The target is a bacteriophage protein from Burkholderiaceae.

Target sequence (residues cited without a prefix): MLPNRLNSRIADVICQTIAEERSAADTTSPAWRERCEVAQVAMFTDSDRRIFLSSIAHRRGEAAANALEQSADALRTQAIFKLARKPS

Starting antibody Fv (heavy chain H:, light chain L:, each numbered sequentially): VH: DVQLKQSGPGLVQPSQSLSITCTVSGFSLTYFSVHWVRQSPGKGLEWLGVILGNGNTKYNAAFISRLTISKDNSKSQVFFKMNSLQANDTGIYYCGREDLIPGMDYWGQGTSVTVSS VL: DIQMTQTTSSLSASLGDRVTISCRASQDVGYWLNWYQQKPDGTVKLLIYYDSILYSGVPSRFSGSGSGTDYSLTISNLEQEDIATYFCQQYLSIPWTFGGGTKLEIK

Folding the sequences together gives this model.
């Protein structure tokens, strides 16, 4: 069983997705920084995710941490679908 | 194996141009940004500019009149050119990759530049 | 531009010590802060991003913390290989700006 290899492949798809978005984005904008946060949370280990989201909840409130986590889960789901569609 | 390898002159005469080539491997310039910073004894680390995956550039306002960053994606090369060098431009110049994490996760080895006065 | 200040330019400590390196920003940078290690040979590595998250492969004896304008890097159980200069960097906005560096020496 190779669960870490699937997670590595998911992270690669997320990185590629963000790289493509970067080419059309103003990378100096707050919106881009938030997008980077979403992508990073989508790829964090469980322990790093918990630490980061706890910090967001403390600094920006629980609603902001929950919204960030929901966006990250959506991005991760999108990456999984891309893996299923590409023969590679 | 992400690597950034730099080439360029070590000694430059005043008012001349500096050209550095940063050759990358292990990643595609089409998708990753490359930043340039320099380090000098008087000013420490200074951010100079960036070239994005799509070729768009952004420059530190202090350097924009004399700095050009360009690239050739097919050769995996980023080109740094700065005009009108003076003694206070002496320092070590680095290229670096920006991935998802803002900042430079991989740095070139640096190009030591001395502008004789 | 956002100014980053490391008031301690040089710091001397013994092997096994716990050291803390400080960094102050001229305005609130939130958690958009990195720490870098520059070895004596000039090699630079990213250590910490988002003020407290370790970059891949960085030993757990490194930690970051802070909020608002005040940030710190802590090295526990100091080792010989930790001889380096440490820089903070904000990435809230361009131009990216760096602290002046703190040179760590082992006595």
């Amino acid at each position: 069983m190779l669960p870490n290899r699937l997670n590595s492949r998911i992270a690669d798809v997320i990185c590629q997705t963000i790289a493509e978005e970067r080419s059309a984005a103003d990378t100096t904008s707050p919106a881009w920084r938030e997008r980077c946060e979403v992508a990073q949370v989508a790829m964090f280990t469980d322990s790093d995710r918990r630490i980061f989201l706890s910090s967001i909840a403390h600094r920006r409130g629980e609603a902001a941490a929950n919204a960030l986590e929901q966006s990250a889960d959506a991005l991760r789901t999108q990456a999984i679908f891309k893996l299923a569609r590409k023969p590679s | 194996d992400v690597q950034l390898k730099q080439s360029g002159p070590g000694l430059v005469q005043p008012s001349q141009s500096l050209s550095i080539t940063c050759t990358v491997s292990g990643f595609s310039l089409t998708y990753f940004s490359v930043h340039w910073v320099r380090q000098s004894p008087g000013k420490g680390l200074e951010w100079l500019g960036v070239i994005l995956g799509n070729g768009n550039t952004k420059y530190n306002a202090a350097f924009i009149s004399r700095l050009t960053i360009s690239k050739d994606n097919s050769k995996s090369q980023v080109f740094f050119k700065m005009n009108s060098l003076q003694a206070n431009d002496t320092g070590i110049y680095y290229c670096g990759r920006e991935d998802l994490i803002p900042g430079m996760d991989y740095w070139g080895q640096g190009t030591s530049v001395t502008v004789s006065s | 531009d956002i100014q980053m200040t490391q008031t301690t330019s040089s710091l001397s400590a013994s092997l096994g010590d716990r050291v803390t390196i400080s960094c102050r920003a001229s305005q609130d940078v939130g958690y958009w802060l990195n720490w870098y290690q520059q070895k004596p040979d000039g090699t630079v590595k990213l250590l910490i991003y988002y003020d407290s998250i370790l970059y891949s492969g960085v030993p757990s004896r490194f930690s970051g913390s802070g909020s608002g304008t005040d940030y710190s890097l802590t090295i526990s159980n100091l080792e010989q290989e930790d001889i380096a200069t440490y820089f903070c960097q904000q990435y809230l906005s361009i131009p990216w700006t760096f602290g002046g560096g703190t040179k760590l020496e082992i006595k």

All structures and outcomes here are computed predictions, and none has been confirmed by experiment.

Q: In round 1, what does H:G53→A + H:L100→M do?

A: Predicted binding is stronger, and this becomes the baseline. In CDR-H2, alanine meets target R22, where glycine had no steady contact. In CDR-H3, methionine keeps leucine's contacts with I18 and A39 and trades Q40 for C36 and M43. Its flexible chain may suit this hydrophobic patch, though either mutation could be responsible.

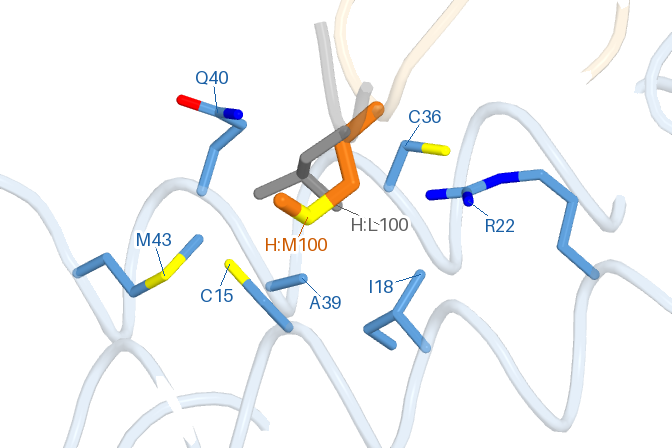
H:L100→M near I18, C36, A39 and M43, with the old side chain gray, the new one orange and target residues blue. In every panel, a dashed line is a polar contact in that particular model; a bond that most other predictions lack is treated as absent in the text.

Q: What happens with L:W32→D in CDR-L1?

A: Predicted binding is about the same, so the baseline stays. Tryptophan rests against R33 and E37, while aspartate forms salt bridges with R33 and R59. These may offset the lost packing and the contacts that neighboring L:Y31 gives up.

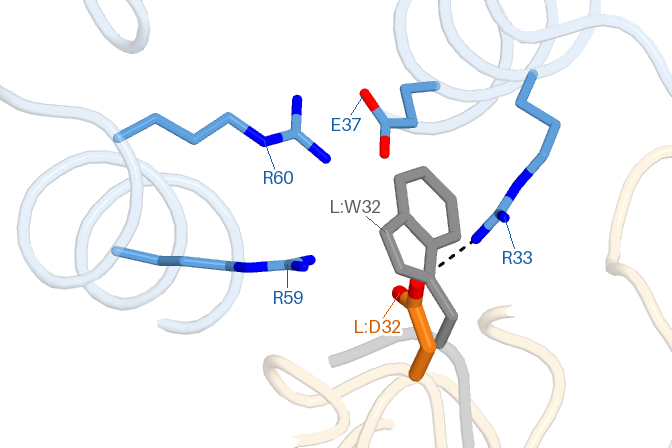
L:W32→D with R33, E37, R59 and R60.

Q: How does H:E98→K + H:I101→Q fare in CDR-H3?

A: It ranks worse. Lysine loses glutamate's faint contact with T27, and glutamine, like isoleucine, only grazes Q40. Elsewhere, CDR-H2 loses contacts with R22 and A25, so the cost may be indirect.

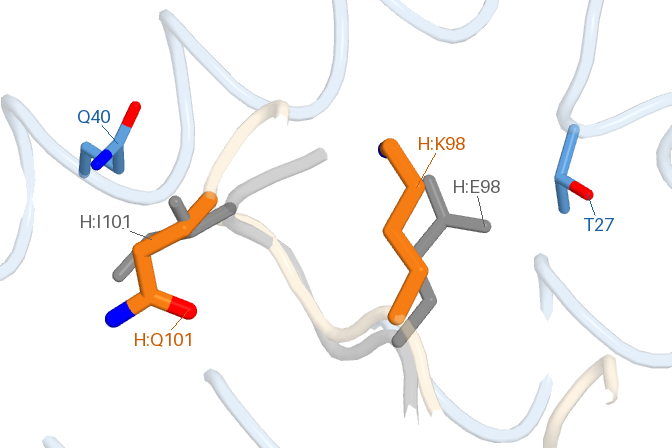
H:E98→K + H:I101→Q with T27 and Q40.

Q: What about H:T30→V + H:F32→Y in CDR-H1?

A: The ranking is essentially unchanged, and neither is kept. H:30 only brushes S23 either way, and both aromatic rings lie against R22. Tyrosine's extra hydroxyl seems to add little.

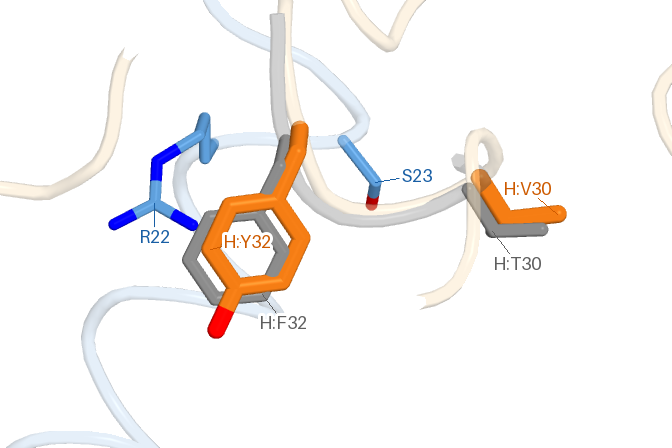
H:T30→V + H:F32→Y with R22 and S23.

Q: What does round 5's L:Y49→T + L:S52→W bring?

A: Neither a predicted gain nor a loss, so the baseline holds. Framework L:49 gives up its hydrogen bond to Q40 and touches the target's L2 instead. Tryptophan in CDR-L2 reaches I51 and F52, where serine had no lasting partner. The extra hydrophobic contact yields no net benefit.

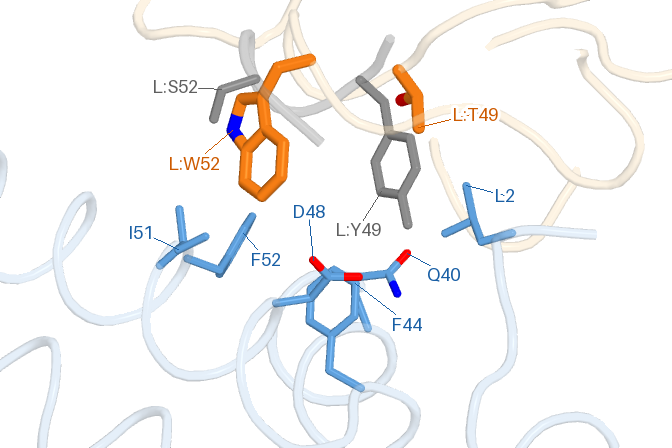
L:Y49→T + L:S52→W with target L2, Q40, I51 and F52.

Q: How does CDR-H3 respond to H:E98→T + H:P102→Q?

A: The pair is predicted to impair binding. Threonine loses the light touch on T27. Glutamine, unlike proline, hydrogen-bonds to the T27 backbone and meets R33, but H:A53 and H:D99 lose their hold on R22. Removing proline may loosen the loop, though replacing H:E98 could also matter.

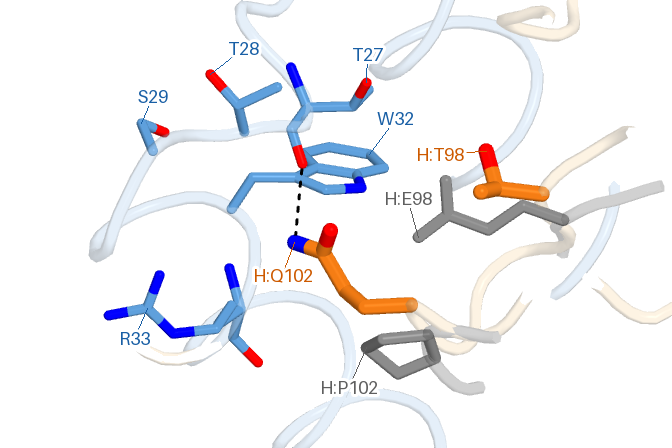
H:E98→T + H:P102→Q with T27, T28 and R33.

Q: What follows from H:Y31→V + L:L92→P?

A: A predicted loss. In CDR-H1, tyrosine spans A19, E20 and S23 and makes a backbone hydrogen bond to R22, whereas valine retains only A19. Proline in CDR-L3 preserves the backbone bond to R33. The pose shifts, plausibly because valine covers less of the helix, although the two effects are not separated.

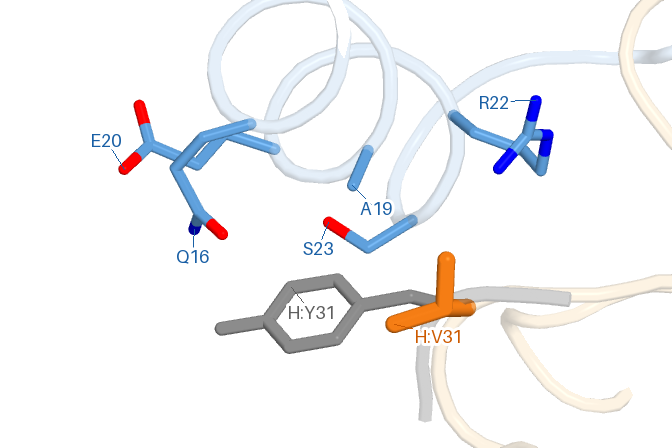
H:Y31→V with A19, E20, R22 and S23.

Q: In round 8, how does H:I101→M + L:Y31→N compare?

A: It ranks better and becomes the baseline. Methionine in CDR-H3 settles against C36 and Q40, where isoleucine only skimmed Q40. Asparagine in CDR-L1 gives up tyrosine's contacts with E37, F52, I56 and R60 but hydrogen-bonds to R59, while L:Y50 takes over the bonds to E37 and R60. Fuller packing and rearranged hydrogen bonds may together outweigh the lost salt bridges from H:D99 to R22 and from L:D51 to R59.

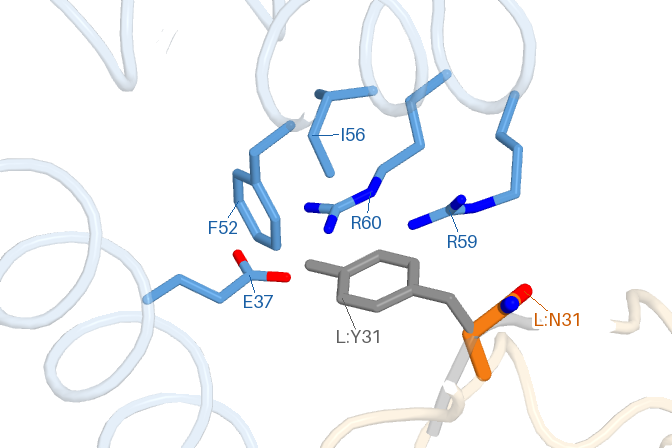
L:Y31→N with E37, F52, I56, R59 and R60.

Q: What is the effect of L:W32→Q + L:I53→V?

A: Predicted binding is much weaker. Glutamine replaces tryptophan's packing against R33 and E37 with a hydrogen bond to R33. The shorter valine in CDR-L2 keeps F44 but loses Q40 and F52, and L:Y50 loses its bonds to E37 and R60. Since L:32 tolerated aspartate on an earlier baseline, losing the ring may not be the whole explanation.

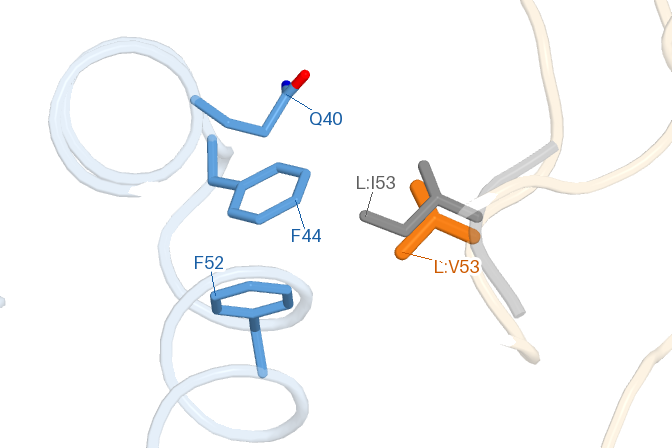
L:I53→V with Q40, F44 and F52.

Q: What does H:A53→Y do on its own?

A: It brings a large predicted loss. Alanine sits at the edge of contact with R22 and S23, and with tyrosine the antibody can no longer be placed reliably. Crowding is a reasonable guess, but there are no dependable contacts to check it against.

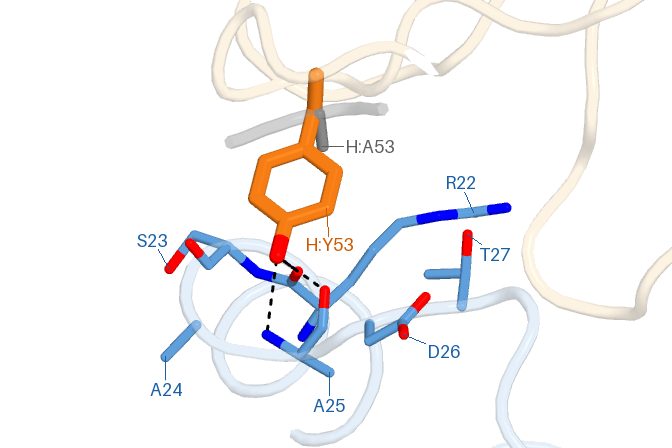
H:A53→Y with the target stretch from R22 to T27.

Q: And H:F32→E + H:A53→T?

A: This ranks far worse, and the binding geometry is again uncertain. Glutamate removes the ring that lay against R22, while threonine adds a branched side chain at H:53. Either could unsettle the fit.

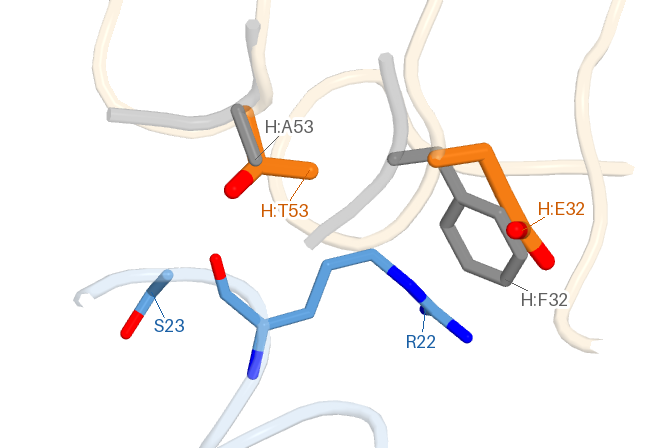
H:F32→E + H:A53→T with R22 and S23.

Q: Where does L:I94→T lead in round 12?

A: To weaker predicted binding. Both side chains touch T28 from CDR-L3, so the contacts do not explain the difference. The larger nonpolar surface of isoleucine may fit better.

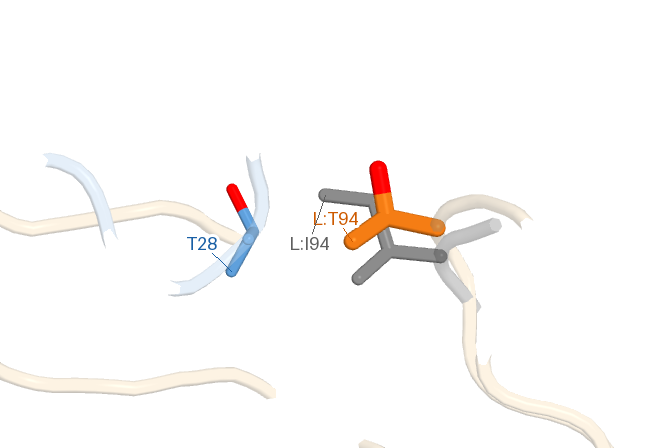
L:I94→T with T28.

Q: How does H:K58→R + L:Y50→T turn out?

A: It is predicted to impair binding. Arginine in CDR-H2 preserves the salt bridge to D26 but drops the hydrogen bond to T28. Threonine in CDR-L2 still touches F52, yet loses tyrosine's bonds to E37, R59 and R60, probably for lack of reach. Both losses may contribute.

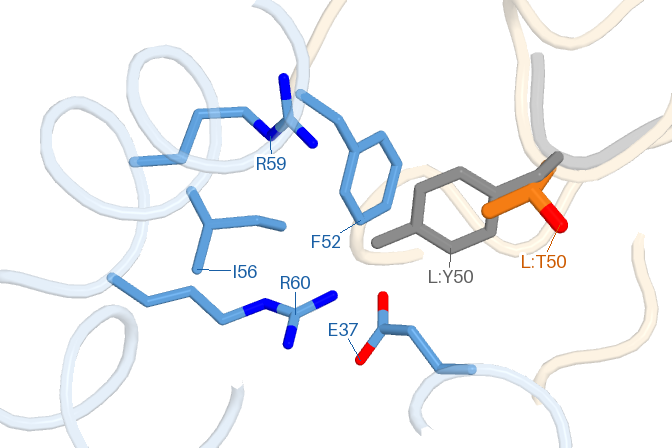
L:Y50→T with E37, F52, R59 and R60.

Q: What comes of H:Y31→Q + H:S33→Q in CDR-H1?

A: The design ranks worse. H:Q31 keeps A19 and the backbone bond to R22 but loses E20 and S23. H:Q33 leans on R22 and T27, where serine scarcely reached T27. As in round 7, the result is consistent with a preference for a broad ring at H:31.

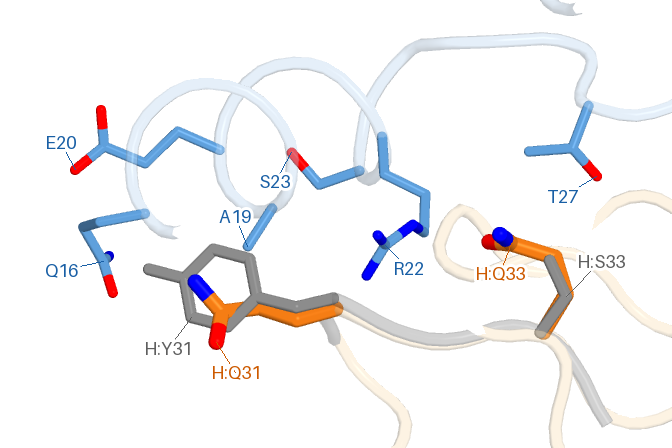
H:Y31→Q + H:S33→Q with A19, E20, R22, S23 and T27.

Q: In round 15, what does H:D99→S do in CDR-H3?

A: It is predicted to improve binding and joins the baseline. Aspartate by now only grazes R22, and serine makes no steady target contact. Elsewhere, H:L52 meets D26, H:A53 meets S23 and H:E98 settles against T27, while H:K58 loses its bond to T28. Removing a poorly paired charge may help the surrounding loops seat themselves.

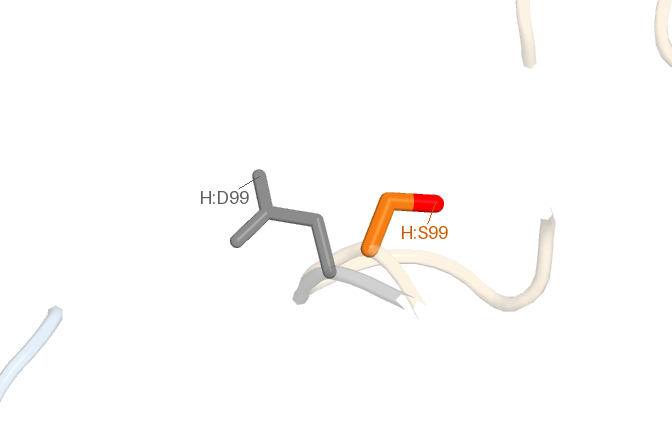
H:D99→S, with no target residue close enough to draw.

Q: What happens when L:Y49→T is tried alone?

A: Predicted binding holds about level, and tyrosine stays. Threonine loses both the packing and the hydrogen bond with Q40 and finds no replacement, suggesting that this framework contact contributes little.

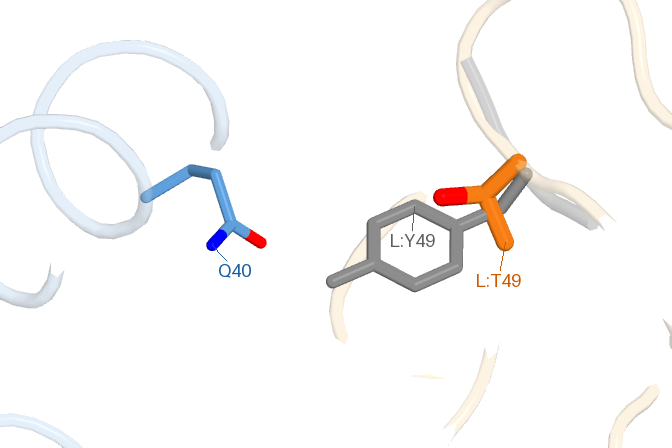
L:Y49→T with Q40.

Q: How does L:W32→Y compare with the baseline?

A: It ranks about the same and is not kept. Tyrosine still lies against R33 and adds hydrogen bonds to E37 and R60, but L:Y50 loses its own bond to E37. The two tyrosines may be competing for one partner.

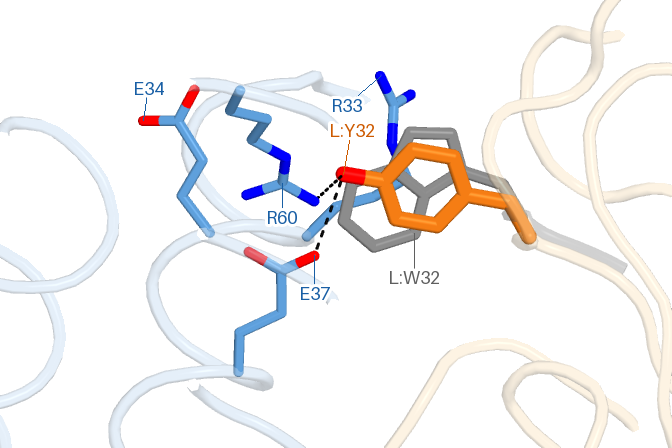
L:W32→Y with R33, E34, E37 and R60.

The best design overall comes from round 15 and ranks far better than the start, with a confidently predicted interface. It carries H:G53→A + H:D99→S + H:L100→M + H:I101→M + L:Y31→N.

Final sequence: VH: DVQLKQSGPGLVQPSQSLSITCTVSGFSLTYFSVHWVRQSPGKGLEWLGVILANGNTKYNAAFISRLTISKDNSKSQVFFKMNSLQANDTGIYYCGRESMMPGMDYWGQGTSVTVSS VL: DIQMTQTTSSLSASLGDRVTISCRASQDVGNWLNWYQQKPDGTVKLLIYYDSILYSGVPSRFSGSGSGTDYSLTISNLEQEDIATYFCQQYLSIPWTFGGGTKLEIK

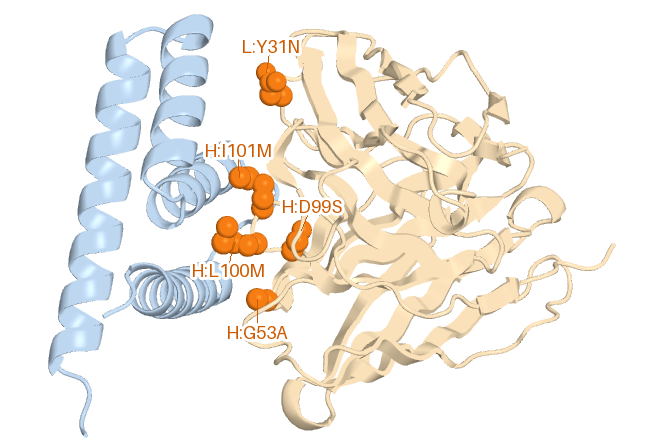
The final complex, with the target pale blue, the binder pale orange and side chains that differ from the start as orange spheres.

So what does this target want from a binder? On the heavy chain, the predictions favor flexible hydrophobic side chains at H:100 and H:101 against C36, A39 and M43, aromatic rings at H:31 and H:32 along the A19 to S23 stretch, and a small residue at H:53. H:K58 pairs with D26 and H:E98 bonds to T27, while H:99 does better as serine than as an aspartate that has lost its salt bridge.

On the light chain, they favor L:N31 bonding to R59, L:Y50 reaching E37 and R60, and isoleucines at L:53 against Q40 and F44 and at L:94 against T28. Most of these preferences rest on paired mutations; those at H:53, H:99 and L:94 have support from single ones.

The predictions argue against bulk at H:53 and threonine at L:94, and more tentatively against replacing H:E98 or shrinking H:Y31, L:Y50 or L:I53. There is more freedom at L:49, which accepts threonine, and at L:32, which accepts aspartate or tyrosine, though the new polar contacts at L:32 bring no predicted gain.